A binder for this site on VapC, a bacterial ribonuclease, must cover greasy helical surfaces and the exposed edge of a strand while accommodating the polar groups around them. Burying hydrocarbon generally pays, but burying a polar group without a partner carries a cost.

Target sequence: MILLDSDVVIDLLREYPPAVAWLNTLGEEEEIALPGFVVMELVQGCRNKEEQQHLCRAIIPYGVVWLTPDDCDRALEVFLKYRLSHGAGLLDVLIAQTAIALGVPLYTFNQKHYRFMKGLQTVQPYTRL

Starting binder, an 87-residue minibinder: SKAKVIRFKSPKIEAVMYALVFWLDDLEKIDDDEEFEKRMKQLEEFASKLIKELEEEASSEEDKEEIKLLLEVFKSLVRMIEVVRKN

The predicted pose of the binder on its target:
């Protein structure tokens, strides 16, 4: 299983050729999932109902996963520790904690943003041209 | 055996989860303490109504378990927002 961050999902929704090519390199057995907080961030970026409906249809093939109460507590501890020193966003911490809880990599272009998240594995899936 | 994450199989239950989390995100941005408390009370009343409706419509043990998980996560997120605000 792998998790996608919002930036990778946006590239796939736009049918950006490197993103589509990368997706096609994954084995058919690889489960791709989205943190629910990623879906929220994507919905907030929609300009109208048509974009929102398109997003909802496009993410149907992916599993959506949510944090347990215990991992919400762990995310809160990390956020309070790093919000001032690293400019950590609460939503980013919740997304990262989802990947940590599963023990799976988060696919993102914001690897530097997540460096303070102990136990998080991040992967850049392709090069943006 | 302990689930590492929550997966909602019911689209209706998951839609309620999204609605509650969106409202919490908007509420977290309110600076005024009196407005925050007013809106938090409105959210908790709205959440109670939605969860009651889900419980009345639940026909399977899986749905009942998912509604319980939804409520537990919502309460954790409310607590998180309250702690963040005080710090």
């Amino acid at each position: 299983m792998i998790l996608l961050d919002s930036d990778v999902v946006i590239d796939l929704l736009r049918e950006y050729p490197p993103a589509v090519a990368w997706l096609n390199t994954l084995g058919e057995e690889e489960e791709i999932a989205l943190p629910g907080f990623v879906v929220m961030e994507l919905v907030q970026g929609c300009r109208n109902k048509e974009e929102q409906q398109h997003l909802c249809r496009a993410i149907i093939p992916y599993g959506v996963v949510w944090l347990t109460p215990d991992d919400c507590d762990r995310a809160l501890e990390v956020f309070l520790k790093y919000r001032l020193s690293h400019g950590a966003g609460l939503l980013d911490v919740l997304i990262a904690q989802t990947a940590i809880a599963l023990g799976v990599p988060l696919y993102t272009f914001n690897q530097k943003h997540y460096r303070f998240m102990k136990g998080l594995q991040t992967v850049q899936p392709y090069t943006r041209l | 055996s302990k689930a590492k994450v929550i997966r909602f199989k019911s689209p209706k239950i998951e839609a309620v989860m999204y609605a509650l989390v969106f409202w919490l995100d908007d509420l977290e941005k309110i600076d005024d303490d009196e407005e925050f408390e007013k809106r938090m009370k409105q959210l908790e009343e709205f959440a109670s109504k939605l969860i009651k409706e889900l419980e009345e419509e639940a026909s399977s043990e899986e749905d009942k378990e998912e509604i319980k998980l939804l409520l537990e996560v919502f309460k954790s997120l409310v607590r998180m927002i309250e702690v963040v605000r005080k710090n």

All structures and binding effects here are a model's predictions, and none has been measured. Each mutant is built on the running best and compared with it, and replacements are always in the binder.

## Mutant 1

Problem: Would Glu37Asp be a step backward for this binder?

Solution: No, it is a predicted step forward. This helix 2 residue keeps its negative charge and shortens by one carbon. Neither version makes lasting contact with the target, so the contacts do not explain the gain. Asp37 joins the running best.

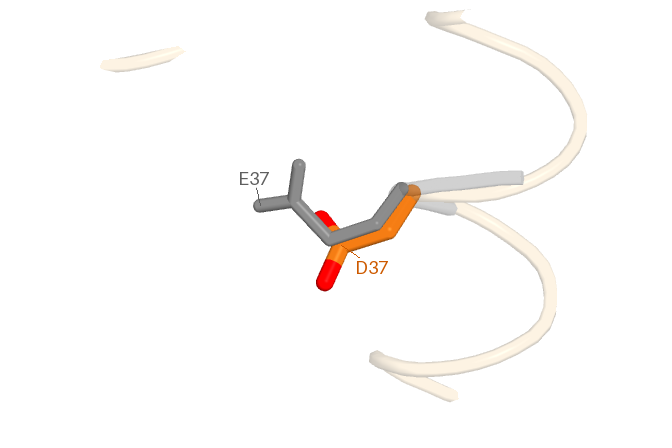
Glu37Asp, with no target residue near enough to draw; close-ups show old side chains in gray, new ones in orange and target residues in blue. Each close-up shows one of several predicted models, with close polar atoms joined by dashes; the discussion ignores those that don't recur across predictions.

## Mutant 2

Problem: Determine whether Val84Gly retains, exceeds or falls short of the predicted binding of the running best.

Solution: It falls short. Val84, in helix 3, rests against target Phe79, whereas glycine only grazes target Phe79, Leu80 and Arg83. Contacts elsewhere come and go, but in this setting nothing seems to make up for the missing side chain. Valine stays.

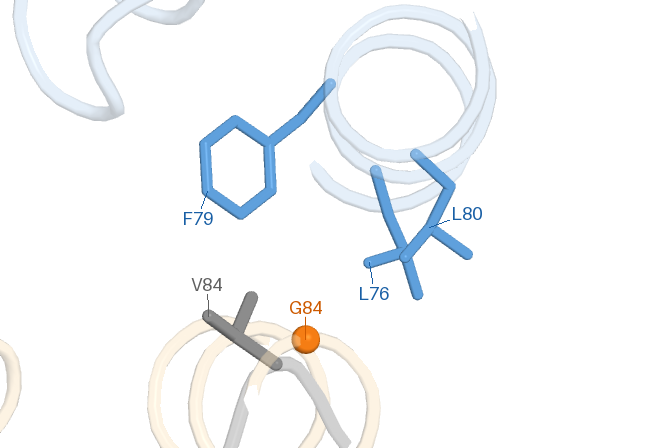
Val84Gly beside target Leu76, Phe79 and Leu80.

## Mutant 3

Problem: Is this binder improved by Met80Gln?

Solution: It appears not; predicted binding worsens sharply. Met80, in helix 3, nestles among target Cys72, Leu76, Leu90 and Leu94. Glutamine hydrogen-bonds to the Cys72 backbone but loses Leu90 and Leu94. A polar amide probably suits this leucine-lined patch poorly, despite its similar length. Methionine stays.

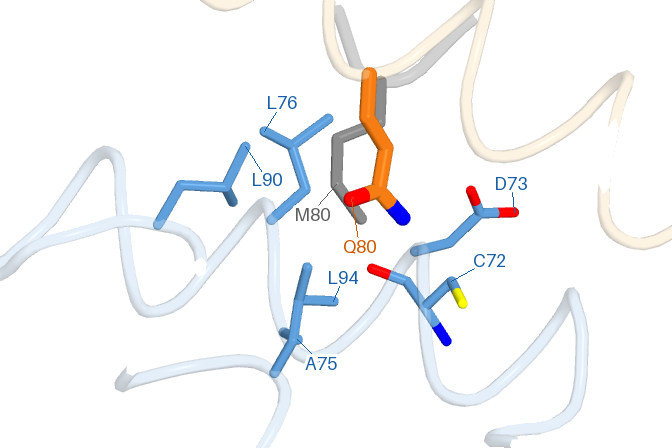
Met80Gln among target Cys72, Leu76, Leu90 and Leu94.

## Mutant 4

Problem: Is Arg7Lys harmful or helpful to the complex?

Solution: Harmful, in the model. Both residues form a salt bridge from the binder's N-terminal loop to target Glu31, but only arginine also lies against target Val65. Keeping the charge is evidently not enough, though the lost contact is an uncertain explanation. Arginine stays.

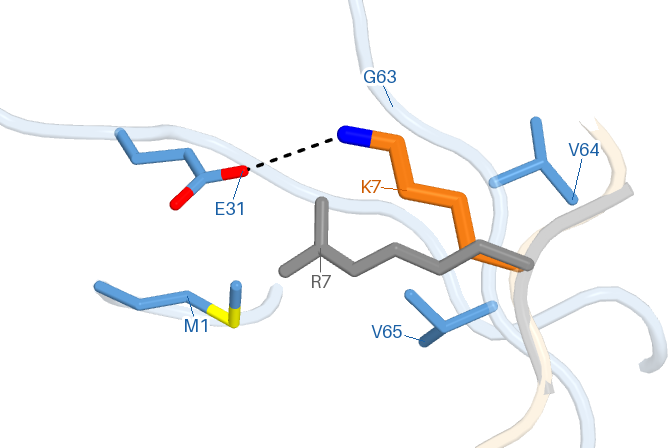
Arg7Lys near target Glu31, Val64 and Val65.

## Mutant 5

Problem: Does Glu14Tyr/Phe22Tyr help or hurt?

Solution: It is predicted to hurt badly. In helix 1, Tyr14 still touches target Val64 but lacks the glutamate's hydrogen bond to target Trp66. Tyr22 gives up the phenylalanine's contacts with target Met40, Val43 and Gln44. The binder settles differently, pulling its Tyr18 and Val21 off Trp66. Either replacement could be responsible, and neither is kept.

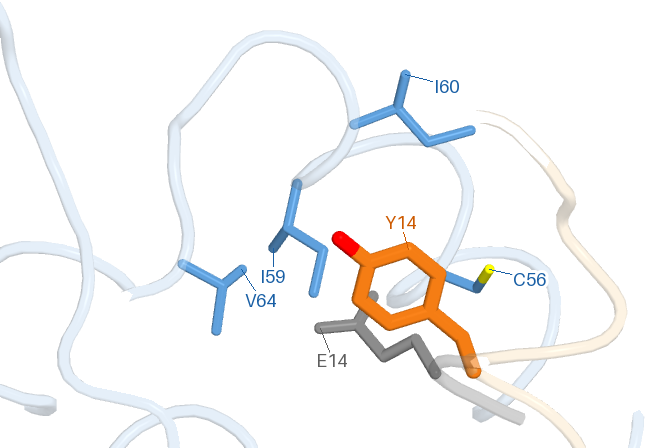
Glu14Tyr near target Cys56, Ile59, Ile60 and Val64, with the old binder superimposed on the new pose.

## Mutant 6

Problem: May we ask whether Phe8Leu loosens the binder's hold?

Solution: Yes, the modelled hold is much reduced. Phe8, in the N-terminal loop, leans on target Trp66, which leucine scarcely reaches. Binder Glu14 also loses its hydrogen bond to that tryptophan. A broad, flat ring seems to provide something that a smaller, branched side chain cannot. Phenylalanine stays.

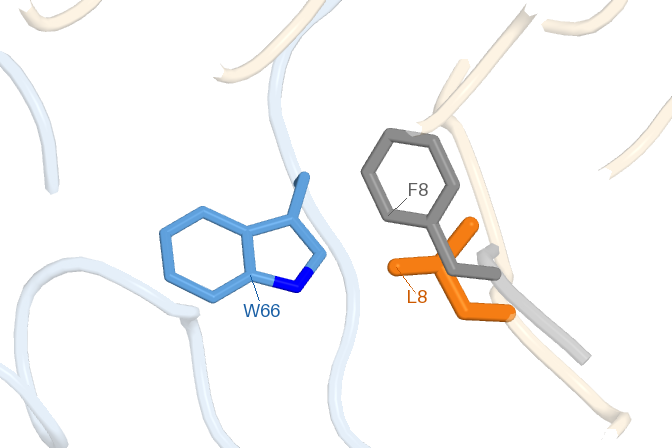
Phe8Leu beside target Trp66.

## Mutant 7

Problem: Would Ile6Trp/Lys29Gln/Ser76Trp be a step backward?

Solution: Yes, predicted binding worsens greatly. Trp6 keeps the loop's backbone hydrogen bond to target Trp66 and additionally touches target Leu67 and Pro69. In helix 3, Trp76 spreads beyond the serine's partner Pro69 to target Phe37, Cys72, Asp73, Leu76 and Leu94. Gln29, in helix 1, loses a faint contact with target Gln44.

Meanwhile, binder Glu14 lets go of target Val64 and Trp66. The added bulk may disturb the fit, although no single replacement can be blamed. All are discarded.

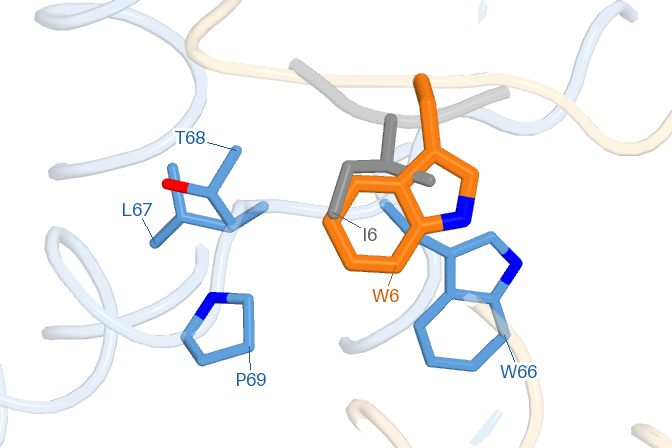
Ile6Trp beside target Trp66, Leu67, Thr68 and Pro69.

## Mutant 8

Problem: Determine whether Phe22Ala retains, exceeds or falls short of the running best's computed binding.

Solution: It retains it. Alanine loses target Val43 but still touches target Met40 and Gln44, while binder Tyr18 picks up target Gly36 and binder Asp25 loses its hydrogen bond to Gln44. The ring appears dispensable here. With no gain, the running best is unchanged.

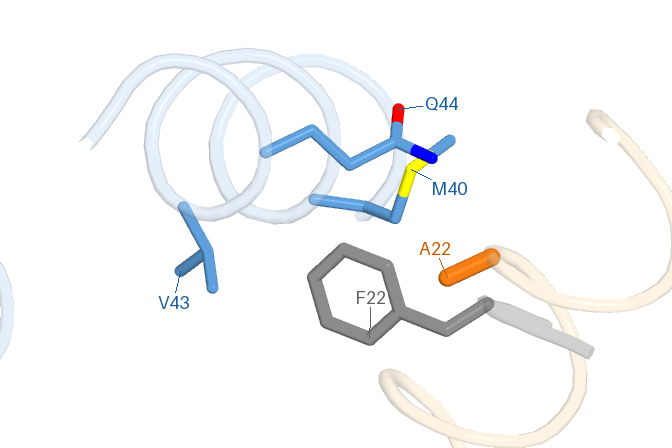
Phe22Ala facing target Met40, Val43 and Gln44.

## Mutant 9

Problem: Is this binder improved by Ile6Val/Tyr18His/Val21Ile?

Solution: It appears not; predicted binding is far worse. Val6 preserves the isoleucine's contacts. In helix 1, however, His18 abandons target Val39 and Trp66, merely brushing target Val64, and Ile21 loses target Phe37. Thinner hydrophobic coverage is a plausible cause, but the replacements are not tested separately. None is kept.

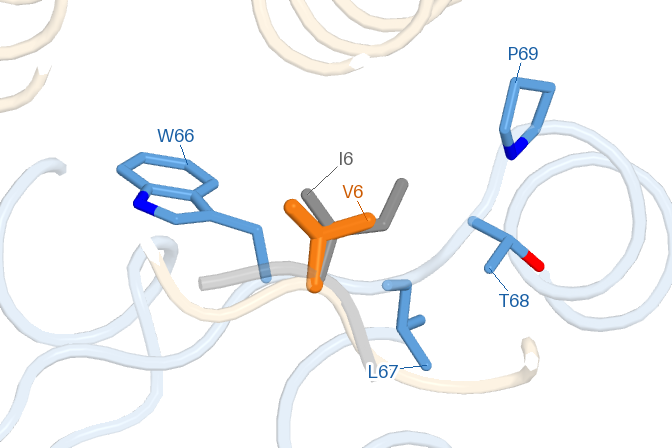
Ile6Val beside target Trp66, Leu67, Thr68 and Pro69.

## Mutant 10

Problem: Is Asp25His/Ser76Arg harmful or helpful?

Solution: Helpful, by prediction. His25, in helix 1, keeps the aspartate's contact with target Met40 and hydrogen bond to target Gln44, and also lies against Gln44. Arg76 retains target Pro69, reaches target Cys72 and forms a salt bridge with target Asp73. Arginine's long stem and charged tip plausibly suit a greasy surface bordered by an acid, though the credit belongs to the pair. Both join the running best.

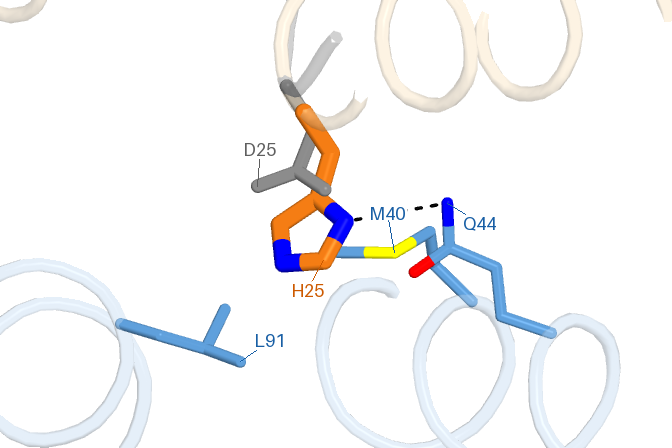
Asp25His near target Met40, Gln44 and Leu91.

## Mutant 11

Problem: Does Ile6Tyr help or hurt?

Solution: It hurts predicted binding severely. The backbone hydrogen bond to target Trp66 survives, but the isoleucine's side-chain contacts with target Trp66, Leu67 and Thr68 vanish. Because this replacement stands alone, it suggests that the fit of the side chain matters beyond the backbone pairing. Isoleucine stays.

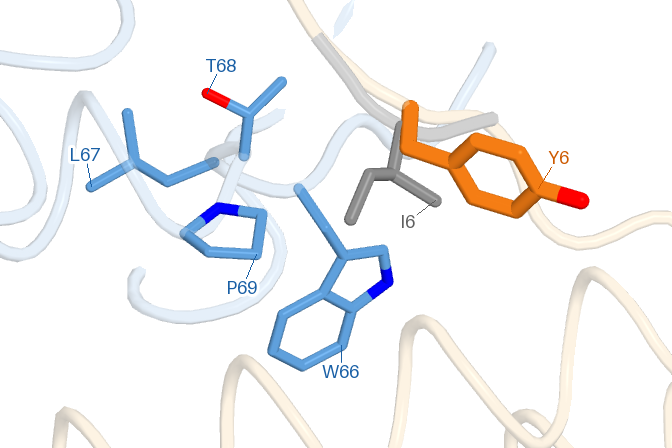
Ile6Tyr beside target Trp66, Leu67, Thr68 and Pro69.

## Mutant 12

Problem: Does Val5Leu/Val73Tyr reduce how well the binder holds on?

Solution: Yes, the computed hold is much weaker. Leu5, in the N-terminal loop, keeps target Val65 and Leu102. Tyr73, in helix 3, trades target Pro69 for Phe37, Trp66, Leu67 and Cys72, while binder Leu77 loses Phe37. The ring may crowd its neighbors, but Leu5 cannot be cleared of blame. Both valines stay.

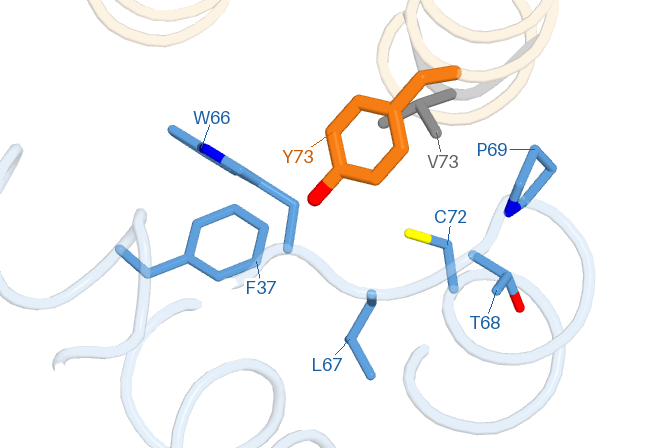
Val73Tyr near target Phe37, Trp66, Leu67, Pro69 and Cys72.

## Mutant 13

Problem: Would Ile6Asn/Arg76Tyr/Asn87Leu be a step backward?

Solution: Yes, a large one in the model. Asn6 remains paired with target Trp66 but loses target Leu67 and Thr68. Tyr76 hydrogen-bonds to the backbone of target Cys72, forfeiting the Asp73 salt bridge and Pro69 contact. At the binder's C-terminus, Leu87 exchanges a hydrogen bond with target Arg83 for contact with target Phe79 and Leu80. Any of these could contribute, and none is kept.

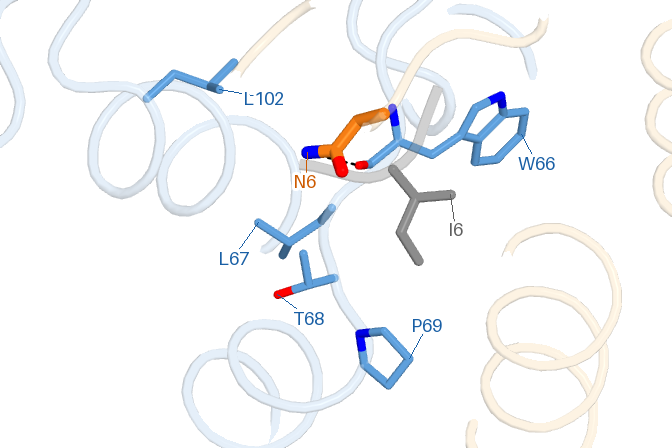
Ile6Asn near target Trp66, Leu67, Thr68 and Leu102.

## Mutant 14

Problem: Determine whether Phe22Ala/Val84Gly/Asn87Gln retains, exceeds or falls short of the running best's predicted binding.

Solution: It exceeds it. Ala22 loses target Val43 but hydrogen-bonds through its backbone to target Gln44, as binder His25 gives up its own bond there. Gly84 sheds target Phe79 and Leu90 and gains a backbone hydrogen bond to target Arg83. Gln87 leaves Arg83 to touch target Leu80 and Leu84, bonding to the Leu80 backbone.

Alone on an earlier binder, Ala22 is neutral and Gly84 unfavorable, so context seems to matter. Smaller side chains may now let the backbone approach polar partners. All three join the running best.

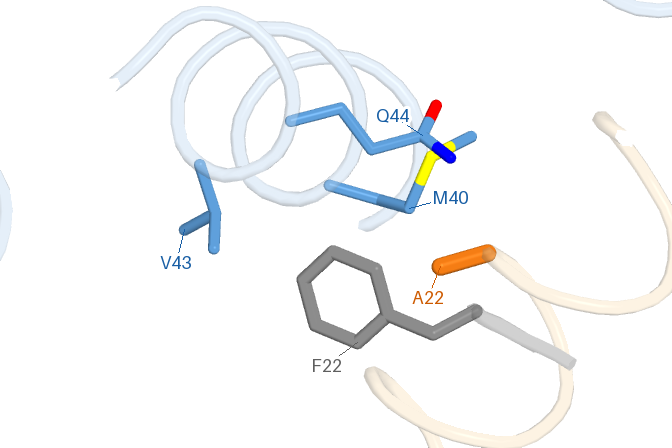
Phe22Ala facing target Met40, Val43 and Gln44.

## Mutant 15

Problem: Is this binder improved by Lys4Pro/Ile81Val?

Solution: It appears not; predicted binding hardly changes. Pro4, in the N-terminal loop, touches target Leu102 as lysine does, suggesting that this contact needs no charge. Val81, in helix 3, largely withdraws from target Leu90 without evident cost. The running best stands.

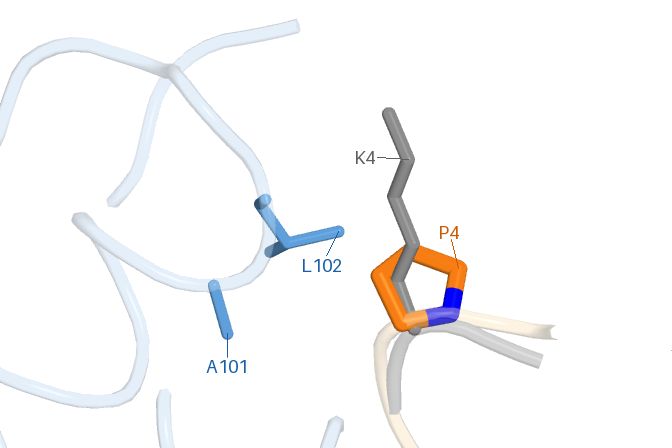
Lys4Pro near target Ala101 and Leu102.

## Mutant 16

Problem: Is Ile51Val/Val83Lys harmful or helpful?

Solution: Neither; it is modelled as roughly neutral. Position 51, in helix 2, stays clear of the target. Lys83, in helix 3, keeps target Leu80 and adds target Leu76, presumably using its hydrocarbon stem as a stand-in for valine. The pair is not adopted.

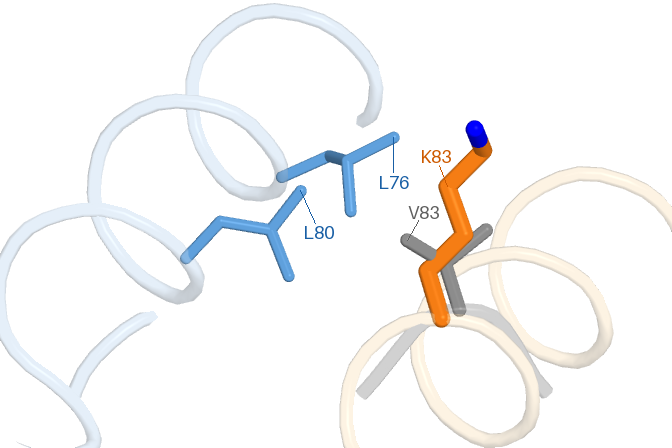
Val83Lys beside target Leu76 and Leu80.

## Mutant 17

Problem: Does Gln87Met help or hurt?

Solution: Neither, according to the prediction. Methionine loses the hydrogen bond to the backbone of target Leu80, but keeps touching Leu80 and Leu84 and adds target Arg83. Extra nonpolar contact may offset the lost bond at this chain end. Glutamine stays.

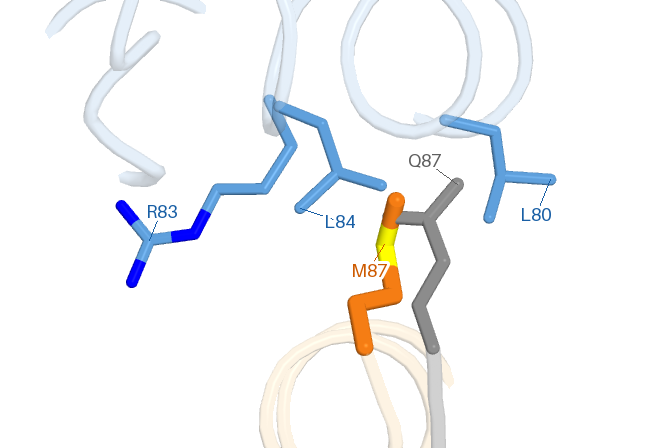
Gln87Met near target Leu80, Arg83 and Leu84.

## Mutant 18

Problem: Does Glu28Asp/Glu34Lys weaken the binder's hold?

Solution: No, the expected hold is about the same. The shorter Asp28, in helix 1, only skims target Leu90, against which glutamate rests. The charge reversal at position 34, in helix 2, lies outside the interface. Both positions seem tolerant, and the running best stands.

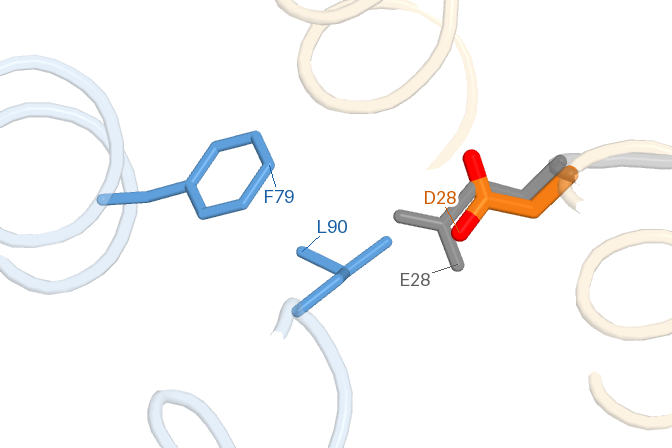
Glu28Asp near target Phe79 and Leu90.

## Mutant 19

Problem: Would Arg7Val/Glu14Asp be a step backward?

Solution: No, in the model it is more like standing still. Asp14 preserves the hydrogen bond to target Trp66. Val7 loses the salt bridge to target Glu31 and has only glancing contact with target Val64 and Val65, while binder Ala22 and Asp26 lose their bonds to target Gln44. The contacts do not explain why this is tolerated when Arg7Lys is not. Neither replacement is kept.

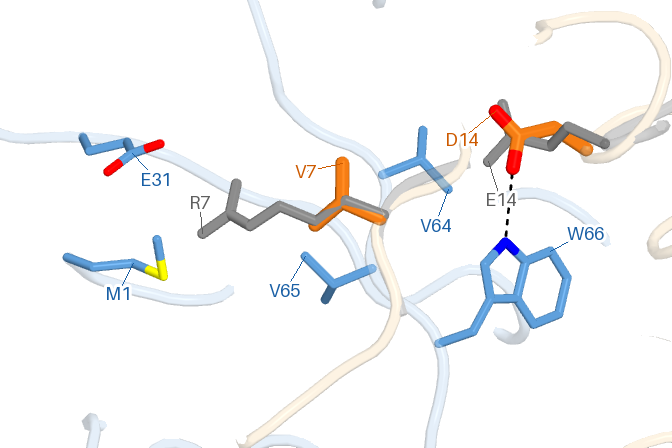
Arg7Val/Glu14Asp near target Glu31, Val64, Val65 and Trp66.

## What this target asks of a binder

The overall best is mutant 14, which carries Phe22Ala/Asp25His/Glu37Asp/Ser76Arg/Val84Gly/Asn87Gln. It is predicted to bind far better than the starting design, with a confidently modelled interface.

Final binder: SKAKVIRFKSPKIEAVMYALVAWLHDLEKIDDDEEFDKRMKQLEEFASKLIKELEEEASSEEDKEEIKLLLEVFKRLVRMIEVGRKQ

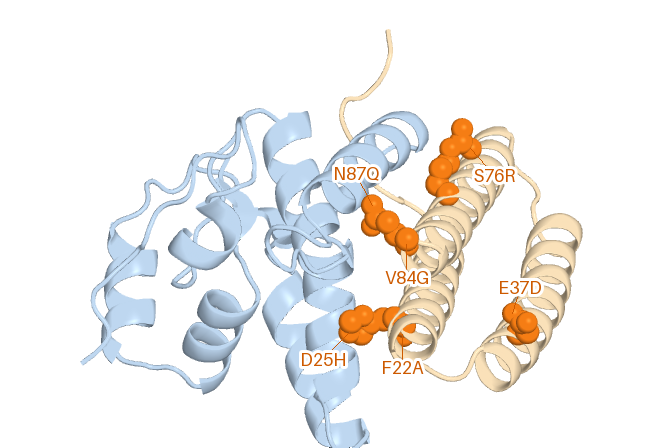
The whole final complex, with the target in pale blue, the binder in pale orange and side chains that differ from the start as orange spheres.

The predictions favor a close-fitting cluster around target Trp66: binder Ile6 with its backbone hydrogen bond, an aromatic ring at position 8, and Met17, Tyr18 and Val21 from helix 1. Either glutamate or aspartate at position 14 can supply a further hydrogen bond. Along helix 3, they favor hydrophobic Met80 against the target's leucines and compact Val73 against target Pro69.

Around these anchors, they favor Arg76 reaching target Asp73, introduced together with His25 beside target Met40. Small residues at binder positions 22 and 84 are favored as a set with Gln87, which methionine can replace. Binder positions 4, 28, 34, 51, 81 and 83 tolerate the replacements tried, while Asp37 is favored for no visible reason.

The predictions argue against a polar amide at position 80, leucine at 8, lysine at 7 and tyrosine at 6. Indeed, every mutant that replaces Ile6 fares much worse, as does every one that introduces tyrosine or tryptophan, although most carry other replacements too. On this surface, the model appears to reward preserving the hydrophobic fit and adding well-placed polar partners more than adding bulk.